# Shaping a minibinder for acylneuraminate cytidylyltransferase

A methionine lies among the helices at one end of this site on the Stappiaceae acylneuraminate cytidylyltransferase, while loops bearing arginine and lysine form another part. The 78-residue binder meets them with two helices and a long acidic loop.

Target sequence: MKCIAIVPARGGSKGVPGKNLRPLAGKPLIGWTIEAAREVAGLDDIIVSTDDPEIAGVARTFGASVPFIRPADLAADNVHAIHVILHCLDWLEEQGRLPDAIMMILPTSPLRRAWHIRQALQAFMEDPGCPVISVYRSLTPMISFRWLEAGRLVPVAAAETMNLQRQDLKPLYGVNGSIYIAPPEVLRRHGTFHTEEARPFVMDRLHSLDINSLDDFAMAEHLLKSPDFDLDKSLLAEEETR

Starting binder: SPTREEIAALLRQLQRETVIYYMELKALIRIANGDDDYDDEDDDFDDDDDDDDSSEVRAKAKLAMAIFYVLLPLDDAL

Structure prediction before any mutation:
């Protein structure tokens, strides 16, 4: 089975200027993701999709491929990452390099490690027709939260879901943005990784931290200094996934 | 009485719990935005947020960050 990892990394970050190249514990943010992926023998290539020549240069020094420069219209604000993935997929097909699976790994999840990628790929290979999406177990059920709108409490969950969840103490899982795996045909047919057939890969909450602000950088840096943060990956046992 | 090592371990645990609480609030803010999902390449949580209807959850997230920053020097000192 051939699997190619795609790392979307545009230059025009709105929240944190230069986010993908900003140092986290002395390493550019994107470098954490590339290095984790490079440790995984099951990935046939690691392709960074970027419109920014500086990001392309840094990505190459970490051992990723940058075989094209992303078209500017696909680097605009509010372009969903799936369009970036589909563009790369079309390019791969034109090169005769269409893989059996595409993995999207976002640079904003720098705490997702090689063992997470390896385990997620293994989970995908158990049923390779179905997407795999990384998730975390939520400790607080969504039905417990409300928005405050014009002096009224509005449920966060949809009304139909609220009825089911109110009687249910089952744990909920949230998408963490860290790892997405799907066959090219599924991505082209559905235009998303999030199909009804999608299967979970469970990650612990702290390794699910994503970077959207300078506060997130501070938290990630603190966690990376922690002496027990990178415990044995076998402790992330599949009991939490099924 | 706790040892310095026991205090350091408890502070690390408290910091981790504070980070987890913040992350839960952040996830709720994304849901409230309605159109934001985790697939986005550039998702902004801070002063540039697009969610005008989630002010209470945002205030709690800011409180969680304030707690994190208060505890950070203590954890680093031990």
């Amino acid at each position: 089975m051939k699997c190619i990892a795609i790392v979307p990394a545009r230059g025009g970050s709105k929240g944190v200027p230069g986010k993908n190249l900003r140092p986290l514990a002395g390493k550019p943010l994107i470098g954490w993701t590339i290095e984790a992926a490079r440790e995984v023998a099951g990935l046939d290539d690691i392709i960074v999709s970027t419109d920014d020549p500086e990001i392309a240069g840094v990505a190459r020094t970490f051992g990723a491929s940058v075989p094209f420069i992303r078209p500017a219209d696909l680097a605009a604000d509010n372009v969903h990452a799936i369009h970036v993935i589909l563009h790369c997929l079309d390019w791969l097909e034109e090169q005769g390099r269409l893989p059996d699976a595409i993995m999207m790994i976002l640079p904003t999840s720098p705490l997702r490690r090689a063992w997470h990628i390896r385990q997620a790929l293994q989970a995908f290979m158990e049923d390779p027709g179905c997407p795999v999406i990384s998730v975390y177990r939520s400790l607080t059920p969504m039905i417990s939260f409300r928005w405050l709108e014009a002096g009224r409490l509005v449920p966060v969950a949809a009304a139909e879901t609220m009825n089911l969840q109110r009687q249910d103490l089952k744990p909920l899982y949230g998408v963490n943005g860290s790892i997405y795996i799907a066959p090219p045909e599924v991505l082209r047919r559905h235009g998303t990784f999030h199909t009804e057939e999608a299967r979970p890969f469970v990650m612990d909450r702290l390794h699910s931290l994503d970077i959207n602000s300078l506060d997130d950088f501070a938290m990630a840096e603190h966690l990376l200094k922690s002496p027990d943060f990178d415990l044995d990956k076998s402790l992330l046992a599949e009991e939490e996934t099924r | 009485s706790p040892t310095r090592e026991e205090i350091a371990a408890l502070l690390r645990q408290l910091q981790r719990e504070t980070v987890i609480y913040y992350m839960e609030l952040k996830a709720l803010i994304r849901i409230a935005n309605g159109d934001d999902d985790y697939d986005d390449e550039d998702d902004d949580f801070d002063d540039d947020d697009d969610d005008d209807d989630s002010s209470e959850v945002r205030a709690k997230a800011k409180l969680a960050m304030a707690i994190f920053y208060v505890l950070l020097p203590l954890d680093d000192a031990l």

All structures and binding effects described here come from computation, not from experiment. Each design makes changes to the working design, the best binder so far.

## 1. R12S and E41L

What happens when R12S and E41L each remove a charge? Together they are predicted to impair binding. In helix 1, S12 loses the arginine's contact with target P227. In the loop, L41 gives up a salt bridge to target R70 and hydrogen bonds to the backbone of A9 and R10, a polar setting that probably suits leucine poorly.

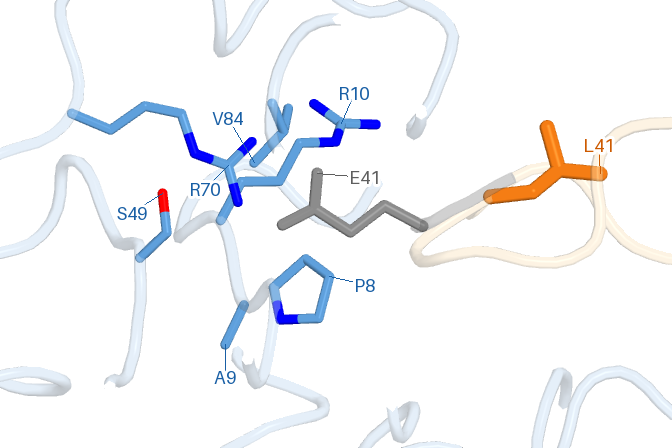
E41L near target P8, A9, R10 and R70, with the old side chain gray, the new one orange and target residues blue. Each close-up shows one of several predicted models, with close polar atoms joined by dashes; the description keeps to bonds found in a majority of the models.

## 2. D44S and M65I

How do D44S in the loop and M65I in helix 2 fare? They give a better predicted binder, which becomes the working design. S44 lets go of target G15, I65 keeps target D215 but loses M219, and binder Y38 gains contact with target D210. These contacts do not readily explain the gain.

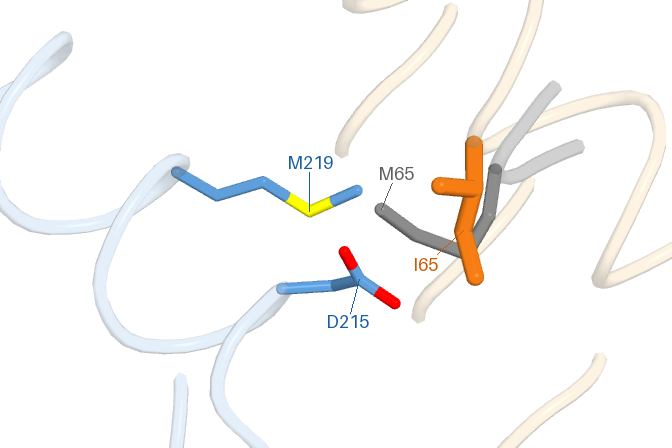
M65I beside target D215 and M219.

## 3. I20H and E41D

What follows from I20H in helix 1 and a shorter acid, E41D? The pair is predicted to impair binding greatly. H20 loses isoleucine's hydrophobic contact with target L206, while D41 trades target R70 for S13 and K19. Binder E24 also loses its salt bridge to target R205. Either lost packing or shorter reach could be responsible.

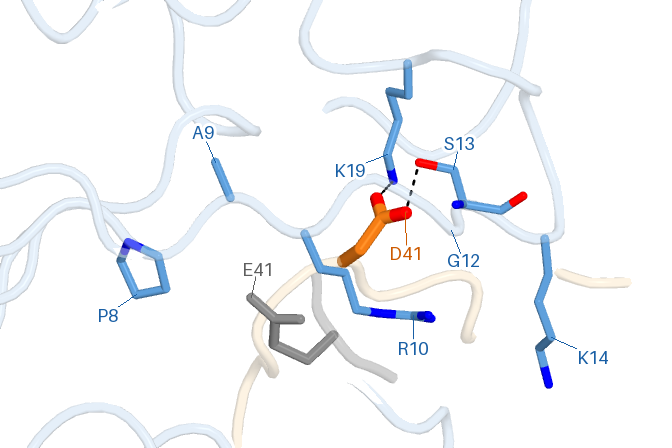
E41D among target R10, S13 and K19.

## 4. Y38N and D43T

Do the loop changes Y38N and D43T matter? Predicted binding stays about level, and neither is kept. N38 replaces some of the ring's packing with hydrogen bonds to the backbone of target V175 and N176, and the T43 backbone bonds to target N212. Gains may offset losses.

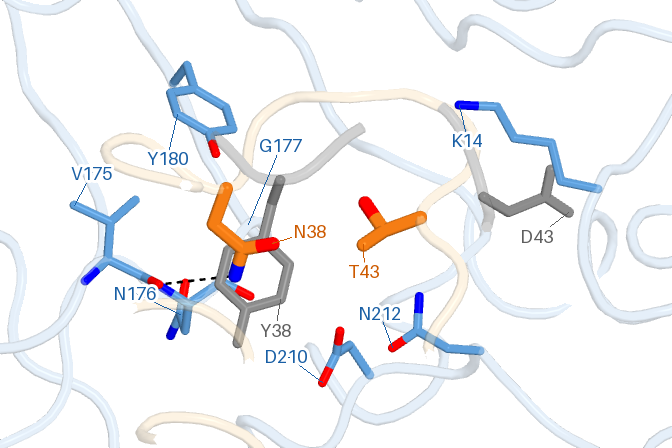
Y38N and D43T with target V175, N176, Y180 and N212.

## 5. V19I and F68T

What comes of changing both helices, with V19I and F68T? This is a much poorer predicted binder. T68 loses the ring's packing against target A218, M219 and H222, and the binder shifts position. I19 still meets target L206 and M219 and adds L223, so the missing ring seems the likelier cause, though neither change is tested alone.

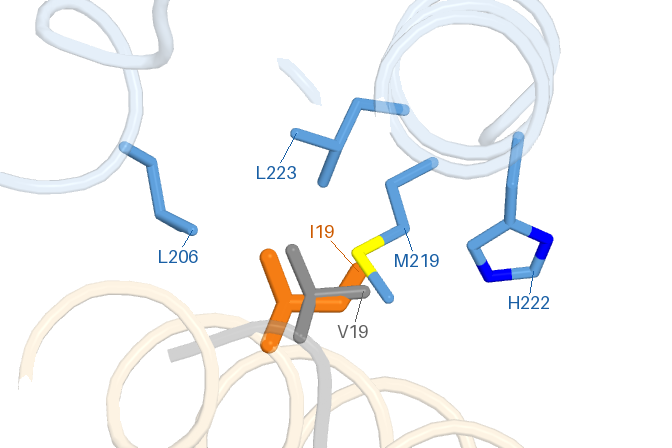
V19I facing target L206, M219 and L223.

## 6. V19S and D43E

How does the binder respond to V19S with D43E? Predicted binding is severely impaired, and no reliable placement on the target emerges. In the working design, V19 rests against target L206 and M219, whereas D43 only grazes target K19. A small polar serine plausibly serves that hydrophobic patch badly.

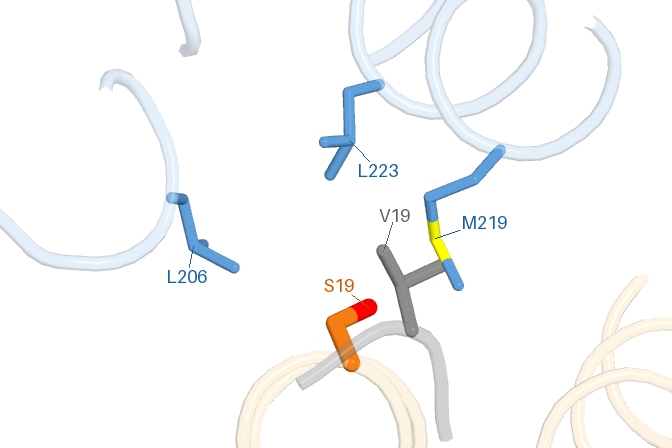
V19S with target L206, M219 and L223.

## 7. A27S and D36V

What do A27S in helix 1 and D36V in the loop do? They leave predicted binding essentially unchanged and are set aside. The S27 hydroxyl bonds to target Y136 and R205, while V36 loses a faint contact with target H80. New hydrogen bonds may gain little because they replace bonds to water.

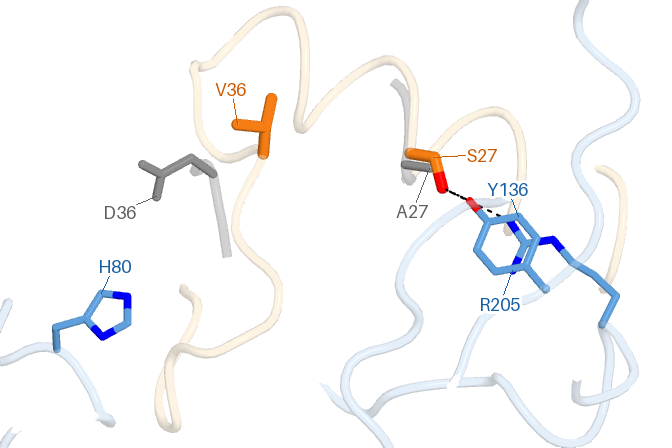
A27S and D36V near target H80, Y136 and R205.

## 8. Y38D and D43Q

What if the loop takes Y38D and D43Q? The result is a comparable predicted binder, so the working design stands. D38 gives up packing against target V175, N176, G177 and D210, while its backbone bonds to target Y180. Q43 makes only glancing contacts. The binder's tyrosine appears dispensable here.

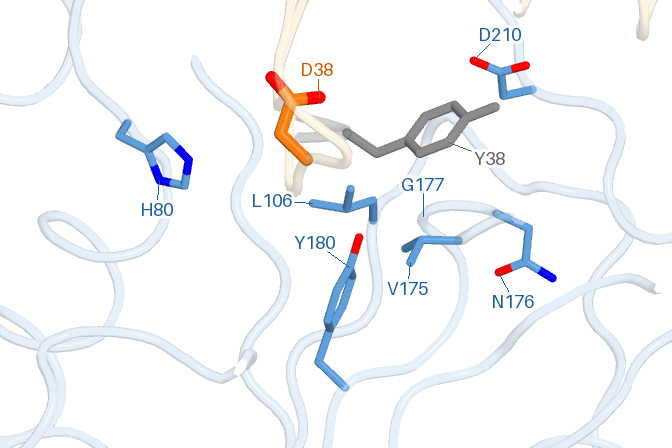
Y38D alongside target V175, N176, Y180 and D210.

## 9. R30F and D43R

What is the effect of moving an arginine from helix 1 to the loop, through R30F and D43R? The move is predicted to improve binding, and both changes are kept. F30 loses the salt bridge to target D210 and lies against N212 instead of hydrogen bonding to it. R43 now pairs with target D210, and its backbone bonds to target K19. The loop also gains hydrogen bonds to target H80 and Y180, suggesting it is better seated.

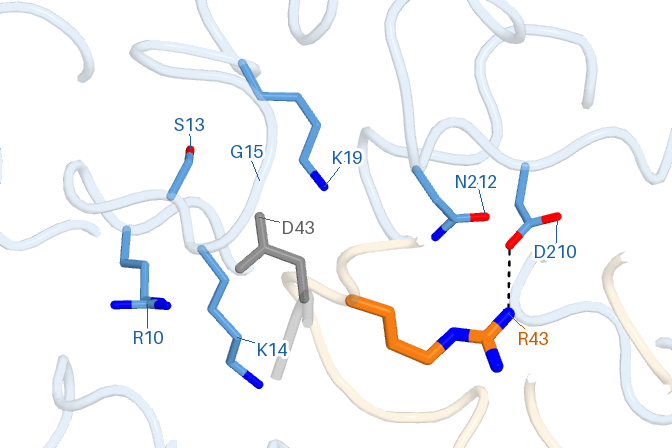
D43R with target K19, D210 and N212.

## 10. R16S and V70S

How do serines in both helices, R16S and V70S, perform? They make a far poorer predicted binder. S16 loses the hydrogen bond to target S226 and most contact with L206, and other binder residues lose contacts with target P227 and H222. Position 70 has no lasting target contact either way, though serine there could weaken the binder's fold.

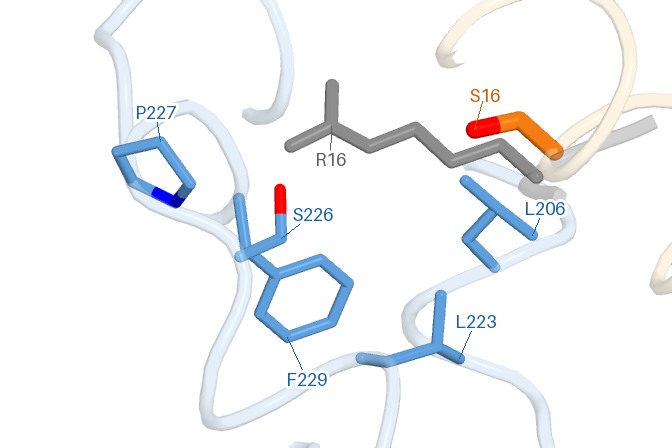
R16S near target L206, S226 and P227.

## 11. I20Y and D36I

Where do I20Y and D36I lead? They are predicted to impair binding. Like histidine earlier, Y20 keeps target R205 but loses L206, hinting that rings fit here less well than a branched aliphatic chain. Loop position 36 stays clear of the target before and after.

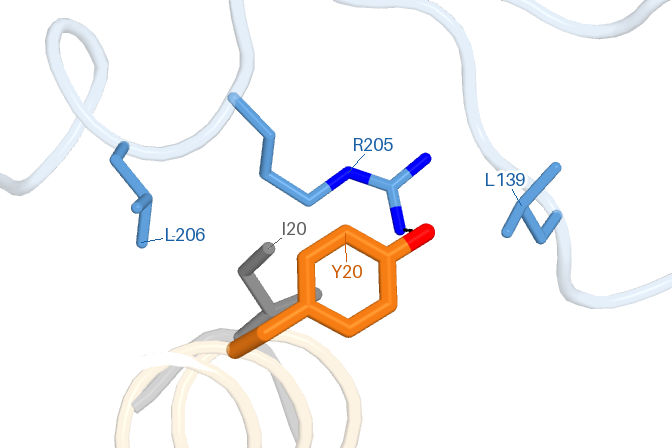
I20Y beside target R205 and L206.

## 12. R16G and R43N

What happens when R16G and R43N replace arginines? Predicted binding is heavily impaired. G16 cannot reach target S226, scarcely meets L206 and may loosen helix 1. N43 makes backbone hydrogen bonds but loses the salt bridge to target D210. Both changes may contribute.

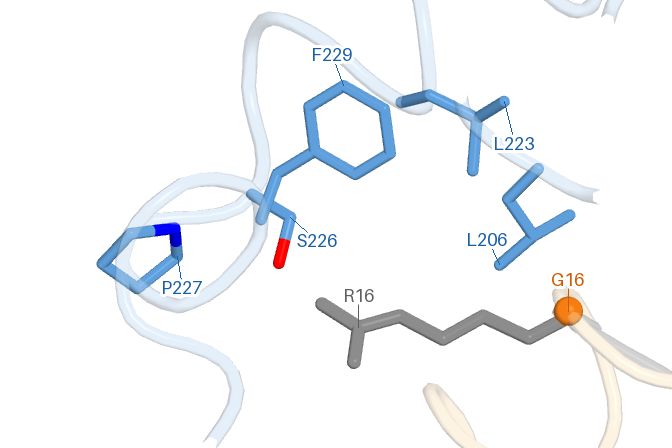
R16G with target L206, S226 and P227.

## 13. K26L and A27V

How does helix 1 take the hydrophobic changes K26L and A27V? The design is a much poorer predicted binder, with no dependable bound arrangement. In the working design, K26 forms salt bridges with target D210 and D216 and hydrogen bonds to N212. Leucine can do neither, which may explain the loss, although valine could also crowd its surroundings.

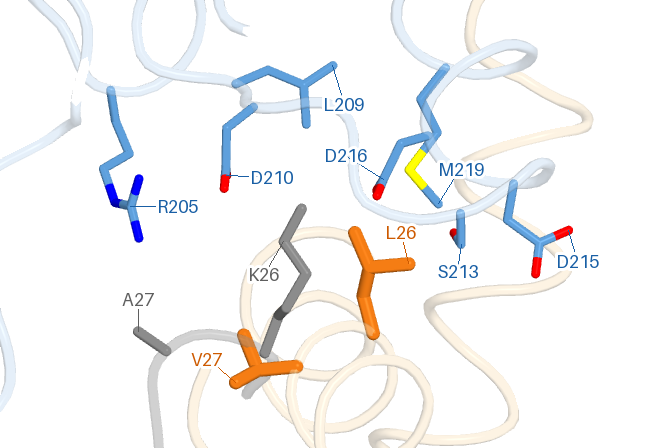
K26L and A27V, overlaid on the working design's pose, near target R205, D210 and D216.

## 14. F30A and F68D

What results from removing aromatic rings with F30A and F68D? This is predicted to impair binding sharply, and the binder's position becomes uncertain. F30A removes the ring beside target N212, while F68D puts a charge where a ring covers target A218, M219 and H222. Alongside F68T, this suggests that the patch favors a large nonpolar partner.

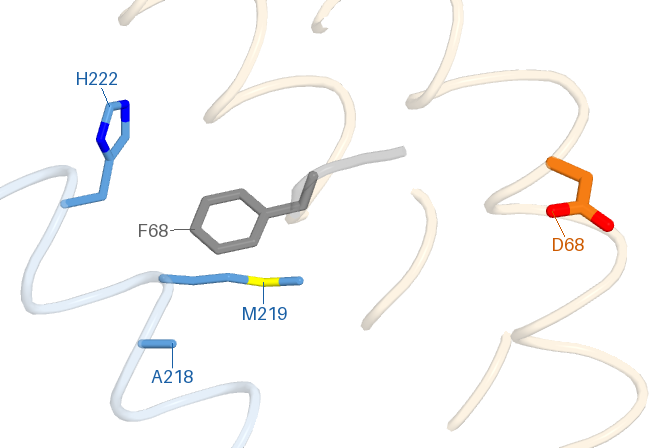
F68D, overlaid on the working design's pose, beside target A218, M219 and H222.

## 15. D47P and L72K

What do D47P in the loop and L72K in helix 2 bring? They yield a better predicted binder, and both are kept. P47 just brushes target D215, and K72 has less contact with target H222 than leucine does. Elsewhere, binder Y22 gains packing against target D216, and binder D42 bonds to target S13. The changed residues' own contacts explain little, though proline may steady the loop.

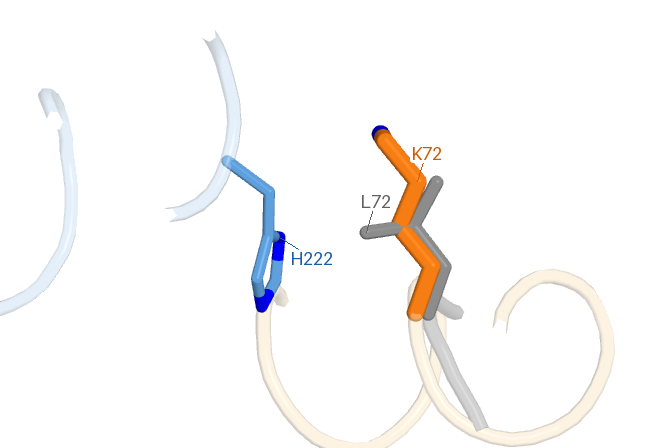
L72K next to target H222.

## The resulting binder

Design 15 is the best overall and a far better predicted binder than the start. It carries R30F, D43R, D44S, D47P, M65I and L72K, and its interface is modelled with confidence.

Final sequence: SPTREEIAALLRQLQRETVIYYMELKALIFIANGDDDYDDEDRSFDPDDDDDDSSEVRAKAKLAIAIFYVLKPLDDAL

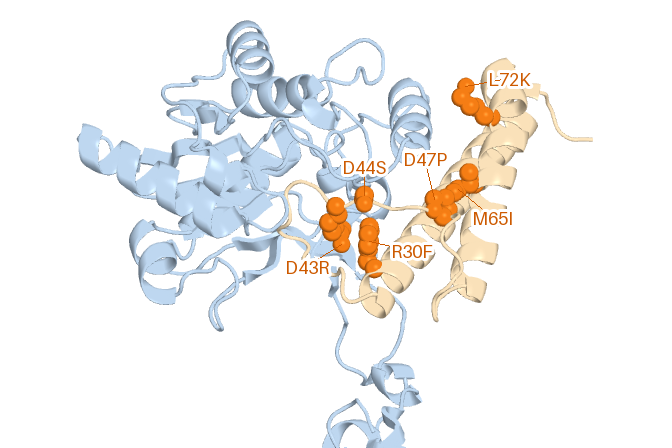
The final complex, with the target pale blue, the binder pale orange and side chains that differ from the start as orange spheres.

## What this target wants

Because the changes come in pairs, preferences at single positions are inferences. The predictions favor hydrophobic cover for target L206, A218, M219 and H222, supplied by branched aliphatic side chains at binder positions 19 and 20 and an aromatic ring at 68.

Around that patch, they favor well-placed charged residues: binder R16 reaching target S226, binder K26 pairing with target D210 and D216, and binder E41 reaching target R70. Arginine at 43, also paired with target D210, does well together with phenylalanine at 30.

Binder position 38 appears tolerant, and the loop can spare its acids at 43, 44 and 47. The predictions argue against small polar residues at 19 or 68, rings at 20, a short residue at 16, a nonpolar one at 26, and shortening or removing the acid at 41.